# Side-chain swaps in an antibody Fv against an Aspergillus cyanovirin-N domain protein

A lysine set between a tyrosine and an aspartate marks the site studied here, on a cyanovirin-N domain-containing protein from Aspergillus. It lies on one of several loops that, together with short stretches of strand, face an antibody Fv. Every structure and binding outcome below comes from computation, not from experiment.

Target sequence: MKIVFPALLSLPIGALAGSAQWCHIVNSDVKVNCRAGPHLNSRVVRTLSPGENLYFGCYKRGDCYKDNCTWDHQINPGGKGDCYVNGYFTDNHCTMGNTTYSLCSCLSYC

Starting Fv: VH: EVQLVESGGGLVQPGGSLRLSCAASGFTLSKRSMTWVRQAPGKGLEWVSYISGGNGRTYYADSVKGRFTISRDNSKNTLYLQMNSLRAEDTAVYYCAREPSNLPEKESDVWGQGTLVTVSS VL: DIQMTQSPSSLSASVGDRVTITCQASQDVYNILNWYQQKPGKAPKLLIYDADDLHTGVPSRFSGSGSGTDFTFTISSLQPEDIATYYCQQDMKFPLTFGQGTKVEIK

Computed backbone of the complex, before any changes:
Amino acid sequence: MKIVFPALLSLPIGALAGSAQWCHIVNSDVKVNCRAGPHLNSRVVRTLSPGENLYFGCYKRGDCYKDNCTWDHQINPGGKGDCYVNGYFTDNHCTMGNTTYSLCSCLSYC
Amino acid sequence: EVQLVESGGGLVQPGGSLRLSCAASGFTLSKRSMTWVRQAPGKGLEWVSYISGGNGRTYYADSVKGRFTISRDNSKNTLYLQMNSLRAEDTAVYYCAREPSNLPEKESDVWGQGTLVTVSS
Amino acid sequence: DIQMTQSPSSLSASVGDRVTITCQASQDVYNILNWYQQKPGKAPKLLIYDADDLHTGVPSRFSGSGSGTDFTFTISSLQPEDIATYYCQQDMKFPLTFGQGTKVEIK
């Protein structure tokens, strides 16, 4: 036991700032769209290569695609602006079940 | 060459079980979303089951939920459909297929030839 | 569940005719709609994905259009080898669902 939580447990773990995760692009042999917003009709900002291990800062909730309603936020190190990829196309490191990977903060990613 | 080959179909009595196999070649099955689709004689296509490539999540049509199990064996590059408690309405040709992509680069779909399952006394 | 309703259920047309098949989804499927061709005794074959994207190697006489809930599939000039049943399929939400099919025959 450790993170189940003495006096500091008055601060829920979910209130901490999210941490970035390295996640592979899956479910495609071709490039995957990374979009300006967490919506199926948002414009494509860039494409991501299948099997690539990429750094995602957080997730947002958005349109659902095959029961994946979370969109992984890529902070763009190449300068084209931030983008979102549906969680259908990322491995399980970028999932709500990973407690070190959390919702994008409005202070950081709005 | 990318190919899917189904096997394991046959005649079975109601309440019986079968395991369908779908051997893949030319691609890594575990990295791709895969599906089972069936077609009763003279009828349309019905989606049966799905397994996602990345996280291996499984999904089922309501008509088979609790009776059928989709799985894969990555060492054999093979997809399975375990069918239990079979009913007459499960009589169909069963196809395995690789899920098409929604990406800017186009990719060929891949279907097996189908394997017939007949559930009859 | 998203129901897919195709129209018509069957049609007969002459070689060279323009053929139009419609597909209506009971809920918004955006552009995430596929069209399949199935010839007698064969597995289905993808013709169009994302409503209007022609799959590689598919003849240009095939086309698709629409978004949201209303979709159209067109064969601009029917050929003898196009005798088949055509299915729309939404690929967005589980359970994945097909239309009932449209059987196309030559007069």

Numbering runs sequentially along each chain and follows no antibody scheme. Binder residues carry a VH or VL label, and unlabelled residues belong to the target.

In the starting model, Lys66 forms salt bridges with VL Asp91 and VH Glu99, while VH Tyr50 and VL Phe94 pack against it. Asp29 pairs with VH Arg32 and VH Arg98, and Leu40 meets VL Tyr30, VL Ile32 and VL Met92. Each candidate is made from, and compared with, the parent sequence, meaning the best design so far.

## 1. VH N102S and VL D91S/F94S

The candidate with VH N102S and VL D91S/F94S is predicted to bind worse, and it has no reliable pose. VH Asn102 only grazes Tyr65, but VL Asp91 and VL Phe94 both hold Lys66. Serines supply neither the countercharge nor the ring surface, a likely reason for the decline. The parent sequence stays.

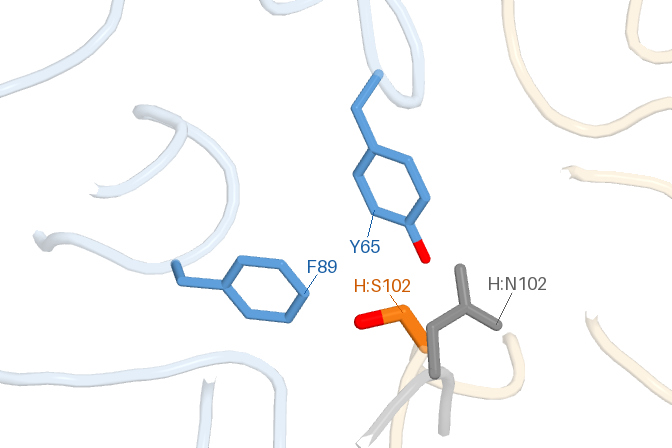
VH N102S near Tyr65 and Phe89, with the old side chain gray, the new one orange and target residues blue, as in all close-ups. Dashes in these pictures mark polar contacts in a single prediction; the text follows the consensus of the predictions, so the two can differ.

## 2. VH G53L/Y59A and VL I32S

With VH G53L/Y59A and VL I32S, the Fv is predicted to bind far worse, and the swaps are dropped. No dependable pose emerges. Leucine may crowd the backbone hydrogen bond from VH Gly53 to Asn27. The other swaps shrink VH Tyr59, which rests on Asp67, and VL Ile32, which covers Leu40 and Tyr65.

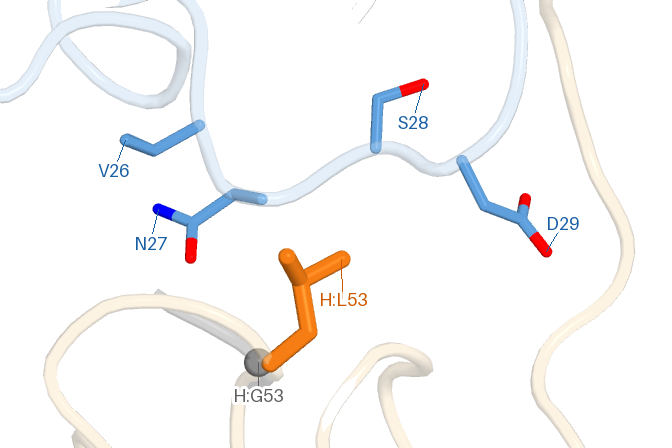
VH G53L beside Val26, Asn27, Ser28 and Asp29.

## 3. VH R57Y/L103M and VL F94S

VH R57Y/L103M with VL F94S is predicted to bind far worse and is set aside, its placement uncertain. VH Arg57 has only marginal contact, and methionine keeps the nonpolar character that VH Leu103 presents to Val30. Removing the VL Phe94 ring from Lys66 is a plausible cost, though it is not tested alone.

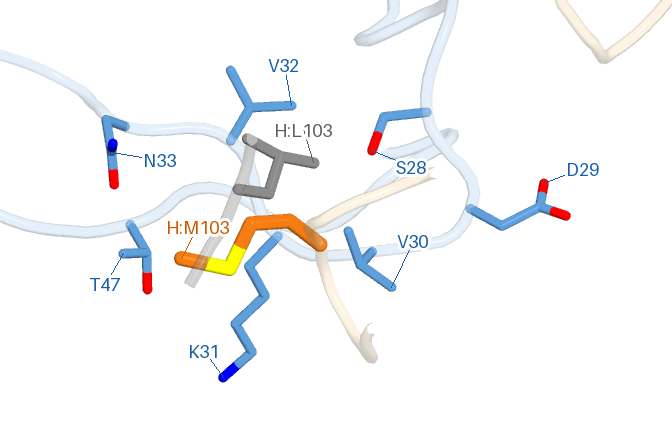
VH L103M laid onto the parent pose, near Val30, Lys31, Val32 and Asn33.

## 4. VH R32I/L103Y and VL F94I

Combining VH R32I/L103Y with VL F94I gives an Fv predicted to bind worse, so the parent sequence stands. Isoleucine cannot reproduce the salt bridge from VH Arg32 to Asp29. The other swaps reshape the side chains lying against Val30 and Lys66, but without a trustworthy pose their effects remain unclear.

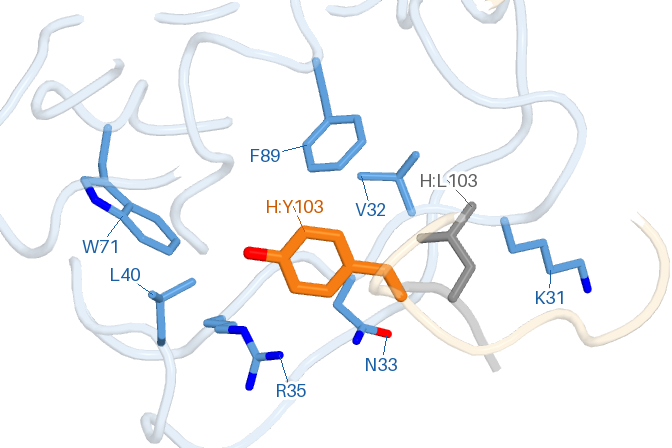
VH L103Y among Val32, Asn33, Arg35, Leu40, Trp71 and Phe89.

## 5. VH K31Q/N102H and VL N31Y

The candidate with VH K31Q/N102H and VL N31Y is predicted to bind better and becomes the parent sequence. VL Asn31 has no lasting contact, whereas tyrosine there packs on Leu40 and hydrogen-bonds to its backbone and to Arg35. A ring tipped with a hydroxyl suits such a mixed nonpolar and polar patch.

VH His102 now lies against Tyr65, while VH Gln31 stays peripheral. Elsewhere, VH Glu107 gains packing on Val30 and VL Tyr30 on Asp63. The new rings probably help, but their shares cannot be separated.

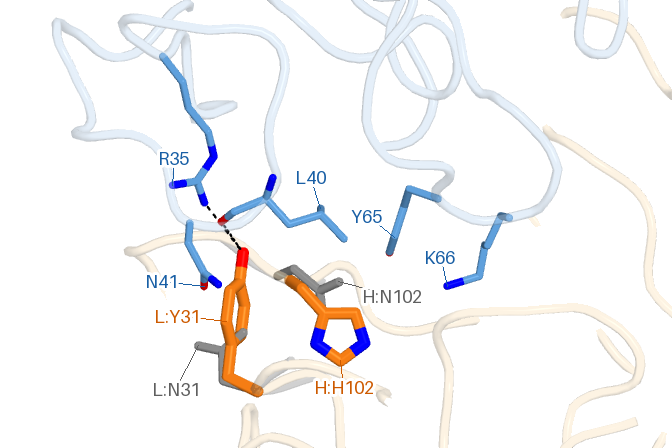
VH N102H and VL N31Y with Arg35, Leu40, Asn41, Tyr65 and Lys66.

## 6. VH R32S and VL Y30D

After VH R32S and VL Y30D, the Fv is predicted to bind far worse, with no settled pose. Serine gives up the salt bridge to Asp29. Aspartate replaces a ring that covers Leu40 and Asp63, and it would bring negative charge close to the latter. Either change could be costly, and neither is kept.

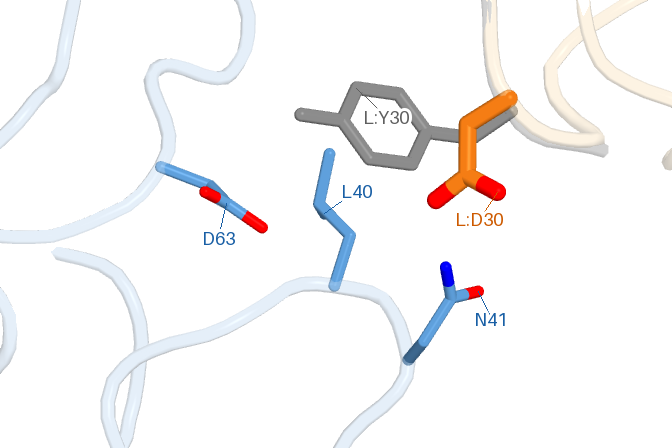
VL Y30D laid onto the parent pose, beside Leu40, Asn41 and Asp63.

## 7. VH R57H/H102V/E105W

VH R57H/H102V/E105W is predicted to bind far worse and is discarded. In the current parent sequence, VH Arg57 forms a salt bridge with Asp67, which a shorter, mostly neutral histidine is unlikely to keep. Valine removes the ring beside Tyr65, and tryptophan adds bulk near Val30. These explanations are tentative because the pose is unresolved.

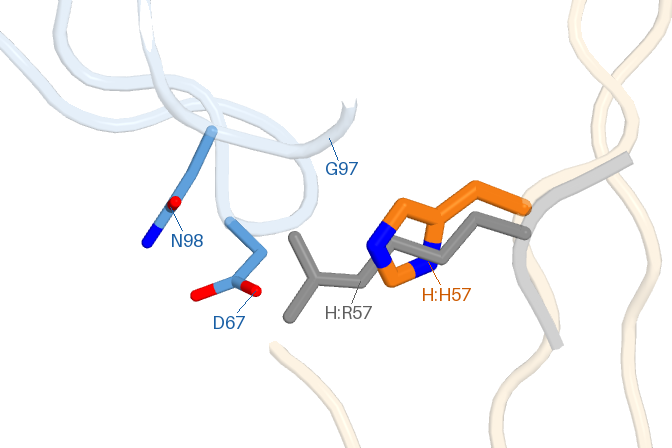
VH R57H laid onto the parent pose, near Asp67, Gly97 and Asn98.

## 8. VH P104V/E105M

With VH P104V/E105M, the Fv is predicted to bind better, and both swaps are carried forward. VH Pro104 only brushes Lys31 and Asn33, but valine packs against Val30, Val32 and Phe89 and hydrogen-bonds to Asn33 through its backbone. VH Glu105 rests on Val30, whereas methionine lies along Lys31 and Thr47 and forms a main-chain hydrogen bond with Lys31.

Replacing proline frees a backbone amide and relaxes the loop. Together with the added nonpolar surface, this may let CDR-H3 settle against the target strand.

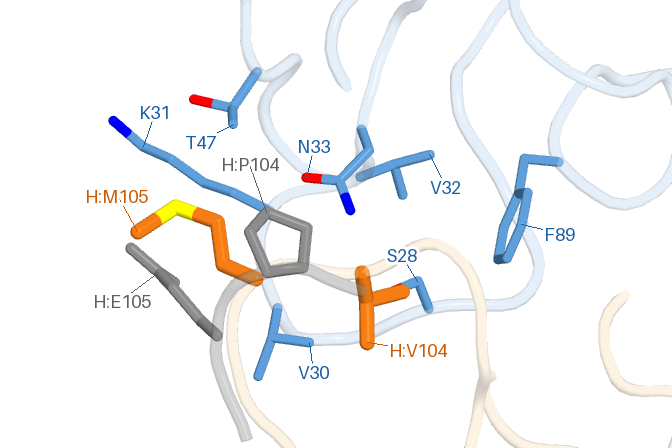
VH P104V/E105M with Val30, Lys31, Val32, Asn33, Thr47 and Phe89, the old binder laid onto the new pose.

## 9. VH Q31R/S52R/G54S

The candidate with VH Q31R/S52R/G54S is predicted to bind better and takes over as the parent sequence. VH Ser52 hydrogen-bonds to Asn27, but the longer arginine reaches the Lys66 backbone and lies against Tyr88. VH Ser54 packs on Val26 and hydrogen-bonds to Asn27 through both backbone and side chain, where glycine had no steady partner.

VH Ser33 and VH Gly53 lose their bonds to Asn27, and VH Arg31 gives up the glutamine's main-chain bond to Ser28. The gain therefore seems to come from the wider reach of CDR-H2.

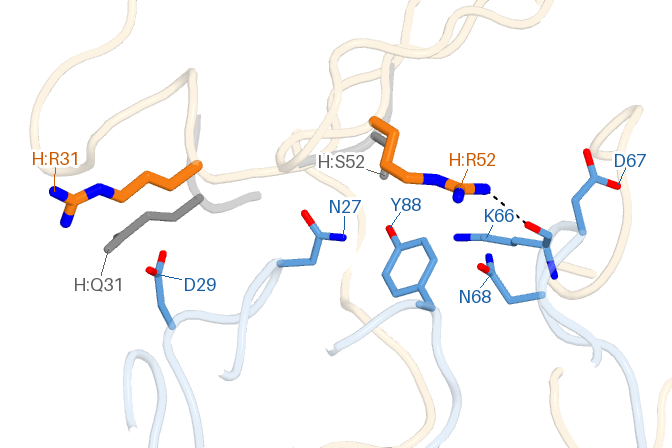
VH S52R and VH Q31R with Asn27, Asp29, Lys66, Asp67 and Tyr88.

## 10. VH L103Q and VL Y30F/D91V

VH L103Q with VL Y30F/D91V is predicted to bind far worse, yields no credible pose and is rejected. By now VH Leu103 nestles among Leu40, Tyr65, Asn86 and Phe89, a largely nonpolar pocket that probably suits glutamine poorly. Phenylalanine lacks the hydroxyl for the VL Tyr30 hydrogen bond to Asp63, and valine cannot neutralize Lys66.

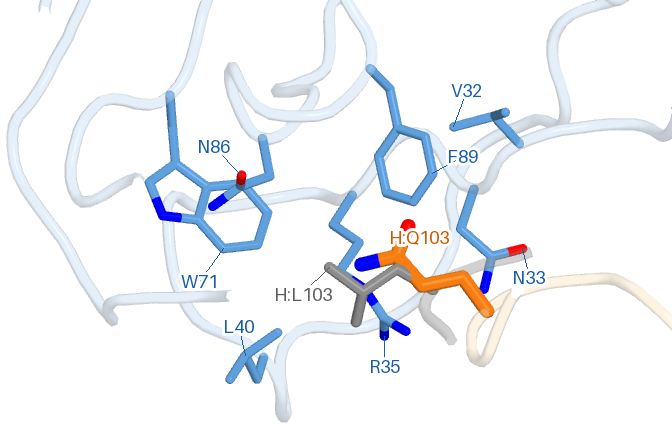
VH L103Q among Val32, Asn33, Leu40, Trp71, Asn86 and Phe89.

## 11. VH R98T/E99L/L103W

Introducing VH R98T/E99L/L103W gives an Fv predicted to bind far worse, and the parent sequence is retained. VH Arg98 and VH Glu99 now scarcely reach Asp29 and Lys66, although they may still support the loop. Tryptophan may be too large for the pocket holding VH Leu103, but no reliable pose is available to show this.

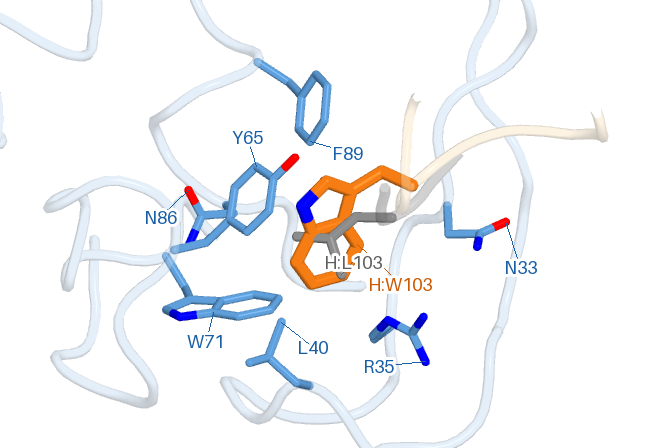
VH L103W among Asn33, Leu40, Tyr65, Trp71, Asn86 and Phe89.

## 12. VH S33L/E107M and VL Y31L

The candidate with VH S33L/E107M and VL Y31L is predicted to bind far worse and is not kept. Leucine at VL 31 loses the tyrosine's hold on Arg35 and Leu40. VH Leu33 trades a hydrogen bond to Tyr88 for packing on Lys66, while VH Tyr50 lets go of both residues and VH Arg57 loses Asp67. VH Met107 removes a like charge near Asp29 but finds no stable contact. The lost polar contacts probably outweigh that relief.

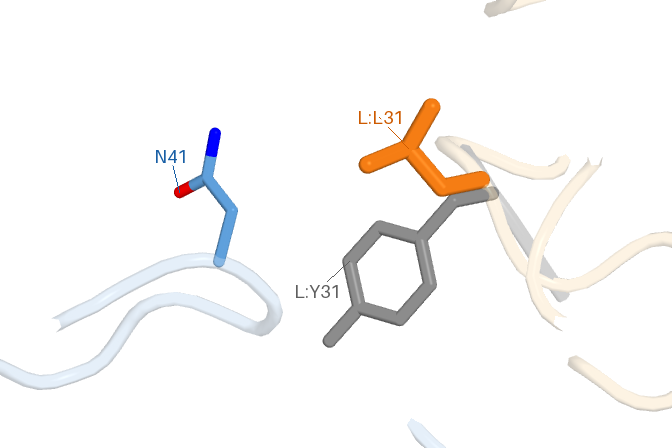
VL Y31L near Asn41, the old binder laid onto the new pose.

## 13. VH R32Y/R52S and VL M92I

With VH R32Y/R52S and VL M92I, the Fv is predicted to bind far worse, so the parent sequence holds. VH Tyr32 spreads over Asn27, Ser28 and Asp29 but forfeits the salt bridge. VH Ser52 reaches neither Lys66 nor Tyr88, and neighboring contacts to Tyr88 and Val26 also disappear. VL Ile92 keeps the main-chain bond to Lys66 and adds packing on Tyr65. Fresh hydrogen bonds around Asn27 apparently cannot make up for the missing arginines.

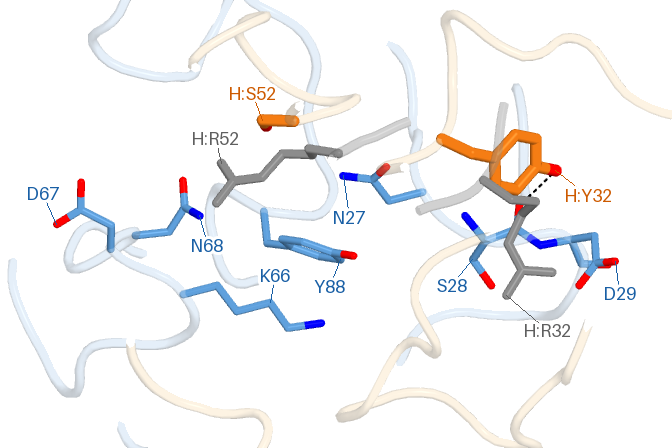
VH R32Y/R52S with Asn27, Ser28, Asp29, Lys66 and Tyr88.

## 14. VH V104D/M105H and VL F94Y

VH V104D/M105H with VL F94Y is predicted to bind far worse and is dropped. VH Asp104 touches Asn33 but leaves Val30, Val32 and Phe89, as might be expected of a charge offered to a nonpolar patch. VH His105 packs on Val30 and Lys31 but loses Thr47 and the main-chain bond. VL Tyr94 keeps Lys66 and adds Asp67, yet VH Tyr50 loses Lys66 and Tyr88.

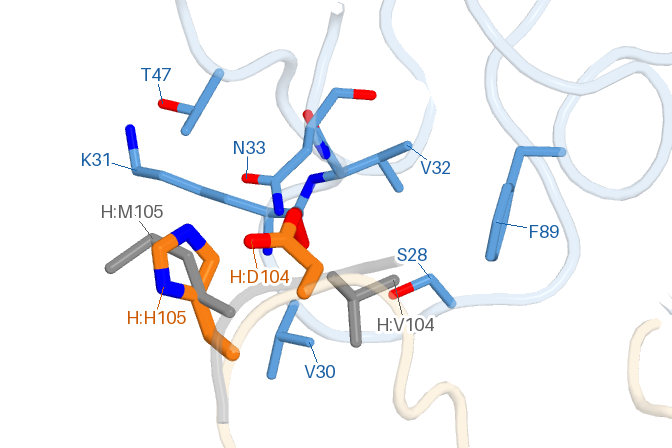
VH V104D/M105H with Val30, Lys31, Val32, Asn33, Thr47 and Phe89.

## 15. VH R52Y/V104L

After VH R52Y/V104L, the Fv is predicted to bind far worse, and the parent sequence remains. VH Leu104 touches the same residues as valine. VH Tyr52 still packs on Tyr88 but hydrogen-bonds to the Gly87 and Tyr88 backbones instead of Lys66, and the VH Ser54 side chain loses its bond to Asn27. These modest shifts do not explain so large a drop.

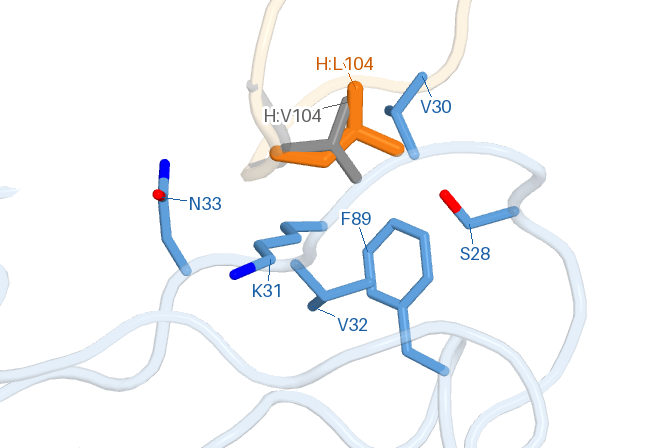
VH V104L beside Val30, Val32, Asn33 and Phe89.

## 16. VH R31N/E107L and VL D91P

The candidate with VH R31N/E107L and VL D91P is predicted to bind far worse and is set aside. VH Asn31 gains a main-chain bond with Asn27, while VH Leu107 removes the like charge near Asp29 but loses Val30. VL Pro91 offers Lys66 only a backbone hydrogen bond. Since contacts are gained elsewhere, the lost salt bridge is a reasonable suspect.

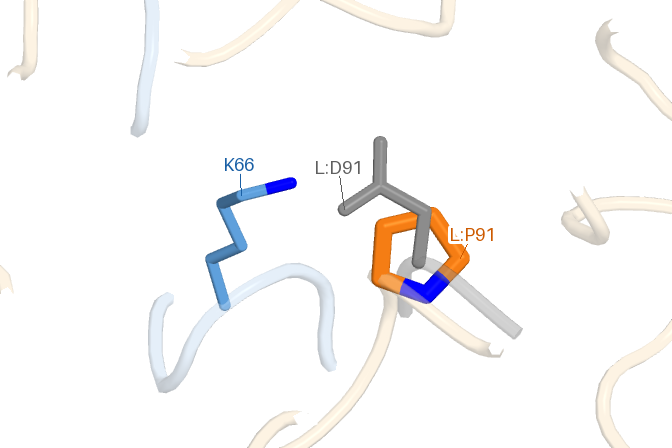
VL D91P beside Lys66.

## 17. VH S33P/H102S

VH S33P/H102S is predicted to bind about as well as the parent sequence, which is kept. Serine at VH 102 preserves both the backbone hydrogen bond and the packing with Tyr65, suggesting that a ring is dispensable here. VH Pro33 loses the hydrogen bond to Tyr88, and VH Tyr59 leaves Asp67. VH Arg52 shifts from the Lys66 backbone to that of Tyr88, and VH Gly53 regains Asn27, perhaps balancing the losses.

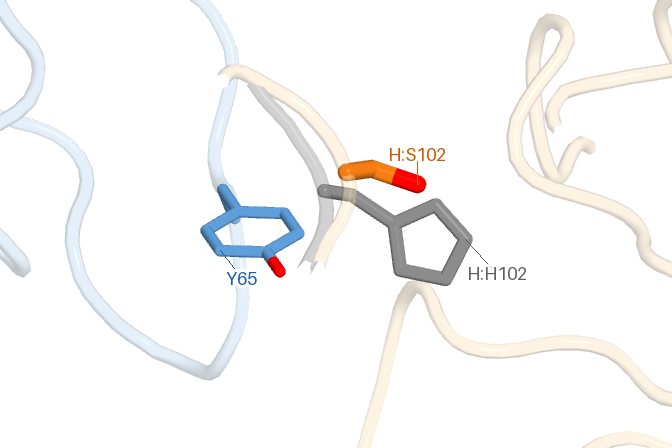
VH H102S beside Tyr65.

## 18. VL Y30G/D91S/F94L

With VL Y30G/D91S/F94L, the Fv is predicted to bind far worse, has no dependable pose and is not adopted. Glycine removes the side chain spanning Leu40 and Asp63. The other swaps take away the countercharge and the ring beside Lys66, so VL probably weakens its hold on both loops at once.

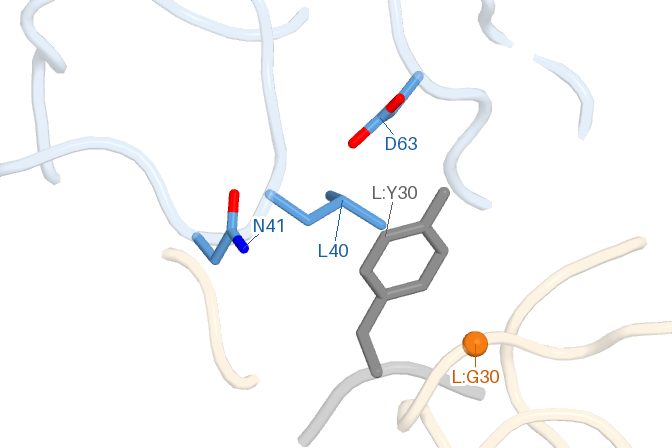
VL Y30G near Leu40, Asn41 and Asp63.

## The resulting design and what the target favors

The best design is candidate 9, which carries VH K31R/S52R/G54S/N102H/P104V/E105M and VL N31Y. It is predicted to bind far better than the starting Fv, and its interface is modelled with confidence.

Final Fv: VH: EVQLVESGGGLVQPGGSLRLSCAASGFTLSRRSMTWVRQAPGKGLEWVSYIRGSNGRTYYADSVKGRFTISRDNSKNTLYLQMNSLRAEDTAVYYCAREPSHLVMKESDVWGQGTLVTVSS VL: DIQMTQSPSSLSASVGDRVTITCQASQDVYYILNWYQQKPGKAPKLLIYDADDLHTGVPSRFSGSGSGTDFTFTISSLQPEDIATYYCQQDMKFPLTFGQGTKVEIK

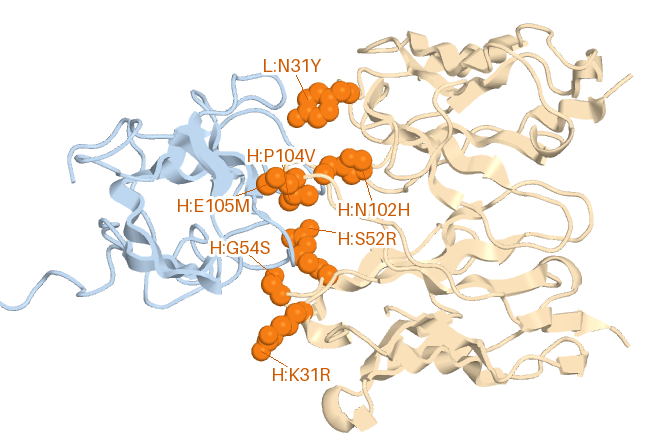
The whole final complex, with the target pale blue, the binder pale orange and side chains that differ from the start as orange spheres.

Because the swaps come in groups, preferences at single positions are inferences. Around Lys66, the predictions favor a carboxylate at VL 91, flanked by VL Phe94 and VH Tyr50, with a long hydrogen-bond donor such as VH Arg52 reaching the target backbone. Asp29 and Asp67 are well served by arginines at VH 32 and VH 57, and Asn27 by a small polar residue at VH 54.

The nonpolar surface formed by Val30, Val32, Leu40, Tyr65 and Phe89 favors medium-sized aliphatic side chains, namely VH Leu103 and VH Val104. Next to them, VH Met105 lies along Lys31 and Thr47, and the CDR-H3 backbone hydrogen-bonds to Lys31 and Asn33. Tyrosines at VL 30 and VL 31 cover Leu40 while bonding to Asp63 and Arg35. VH 33 and VH 102 appear more tolerant, accepting proline and serine together.

The predictions argue against removing the charges that face Lys66 and Asp29, replacing either CDR-L1 tyrosine, or putting polar or bulky aromatic side chains at VH 103 or a charge at VH 104. Extra contacts elsewhere do not appear to compensate when these anchors are lost.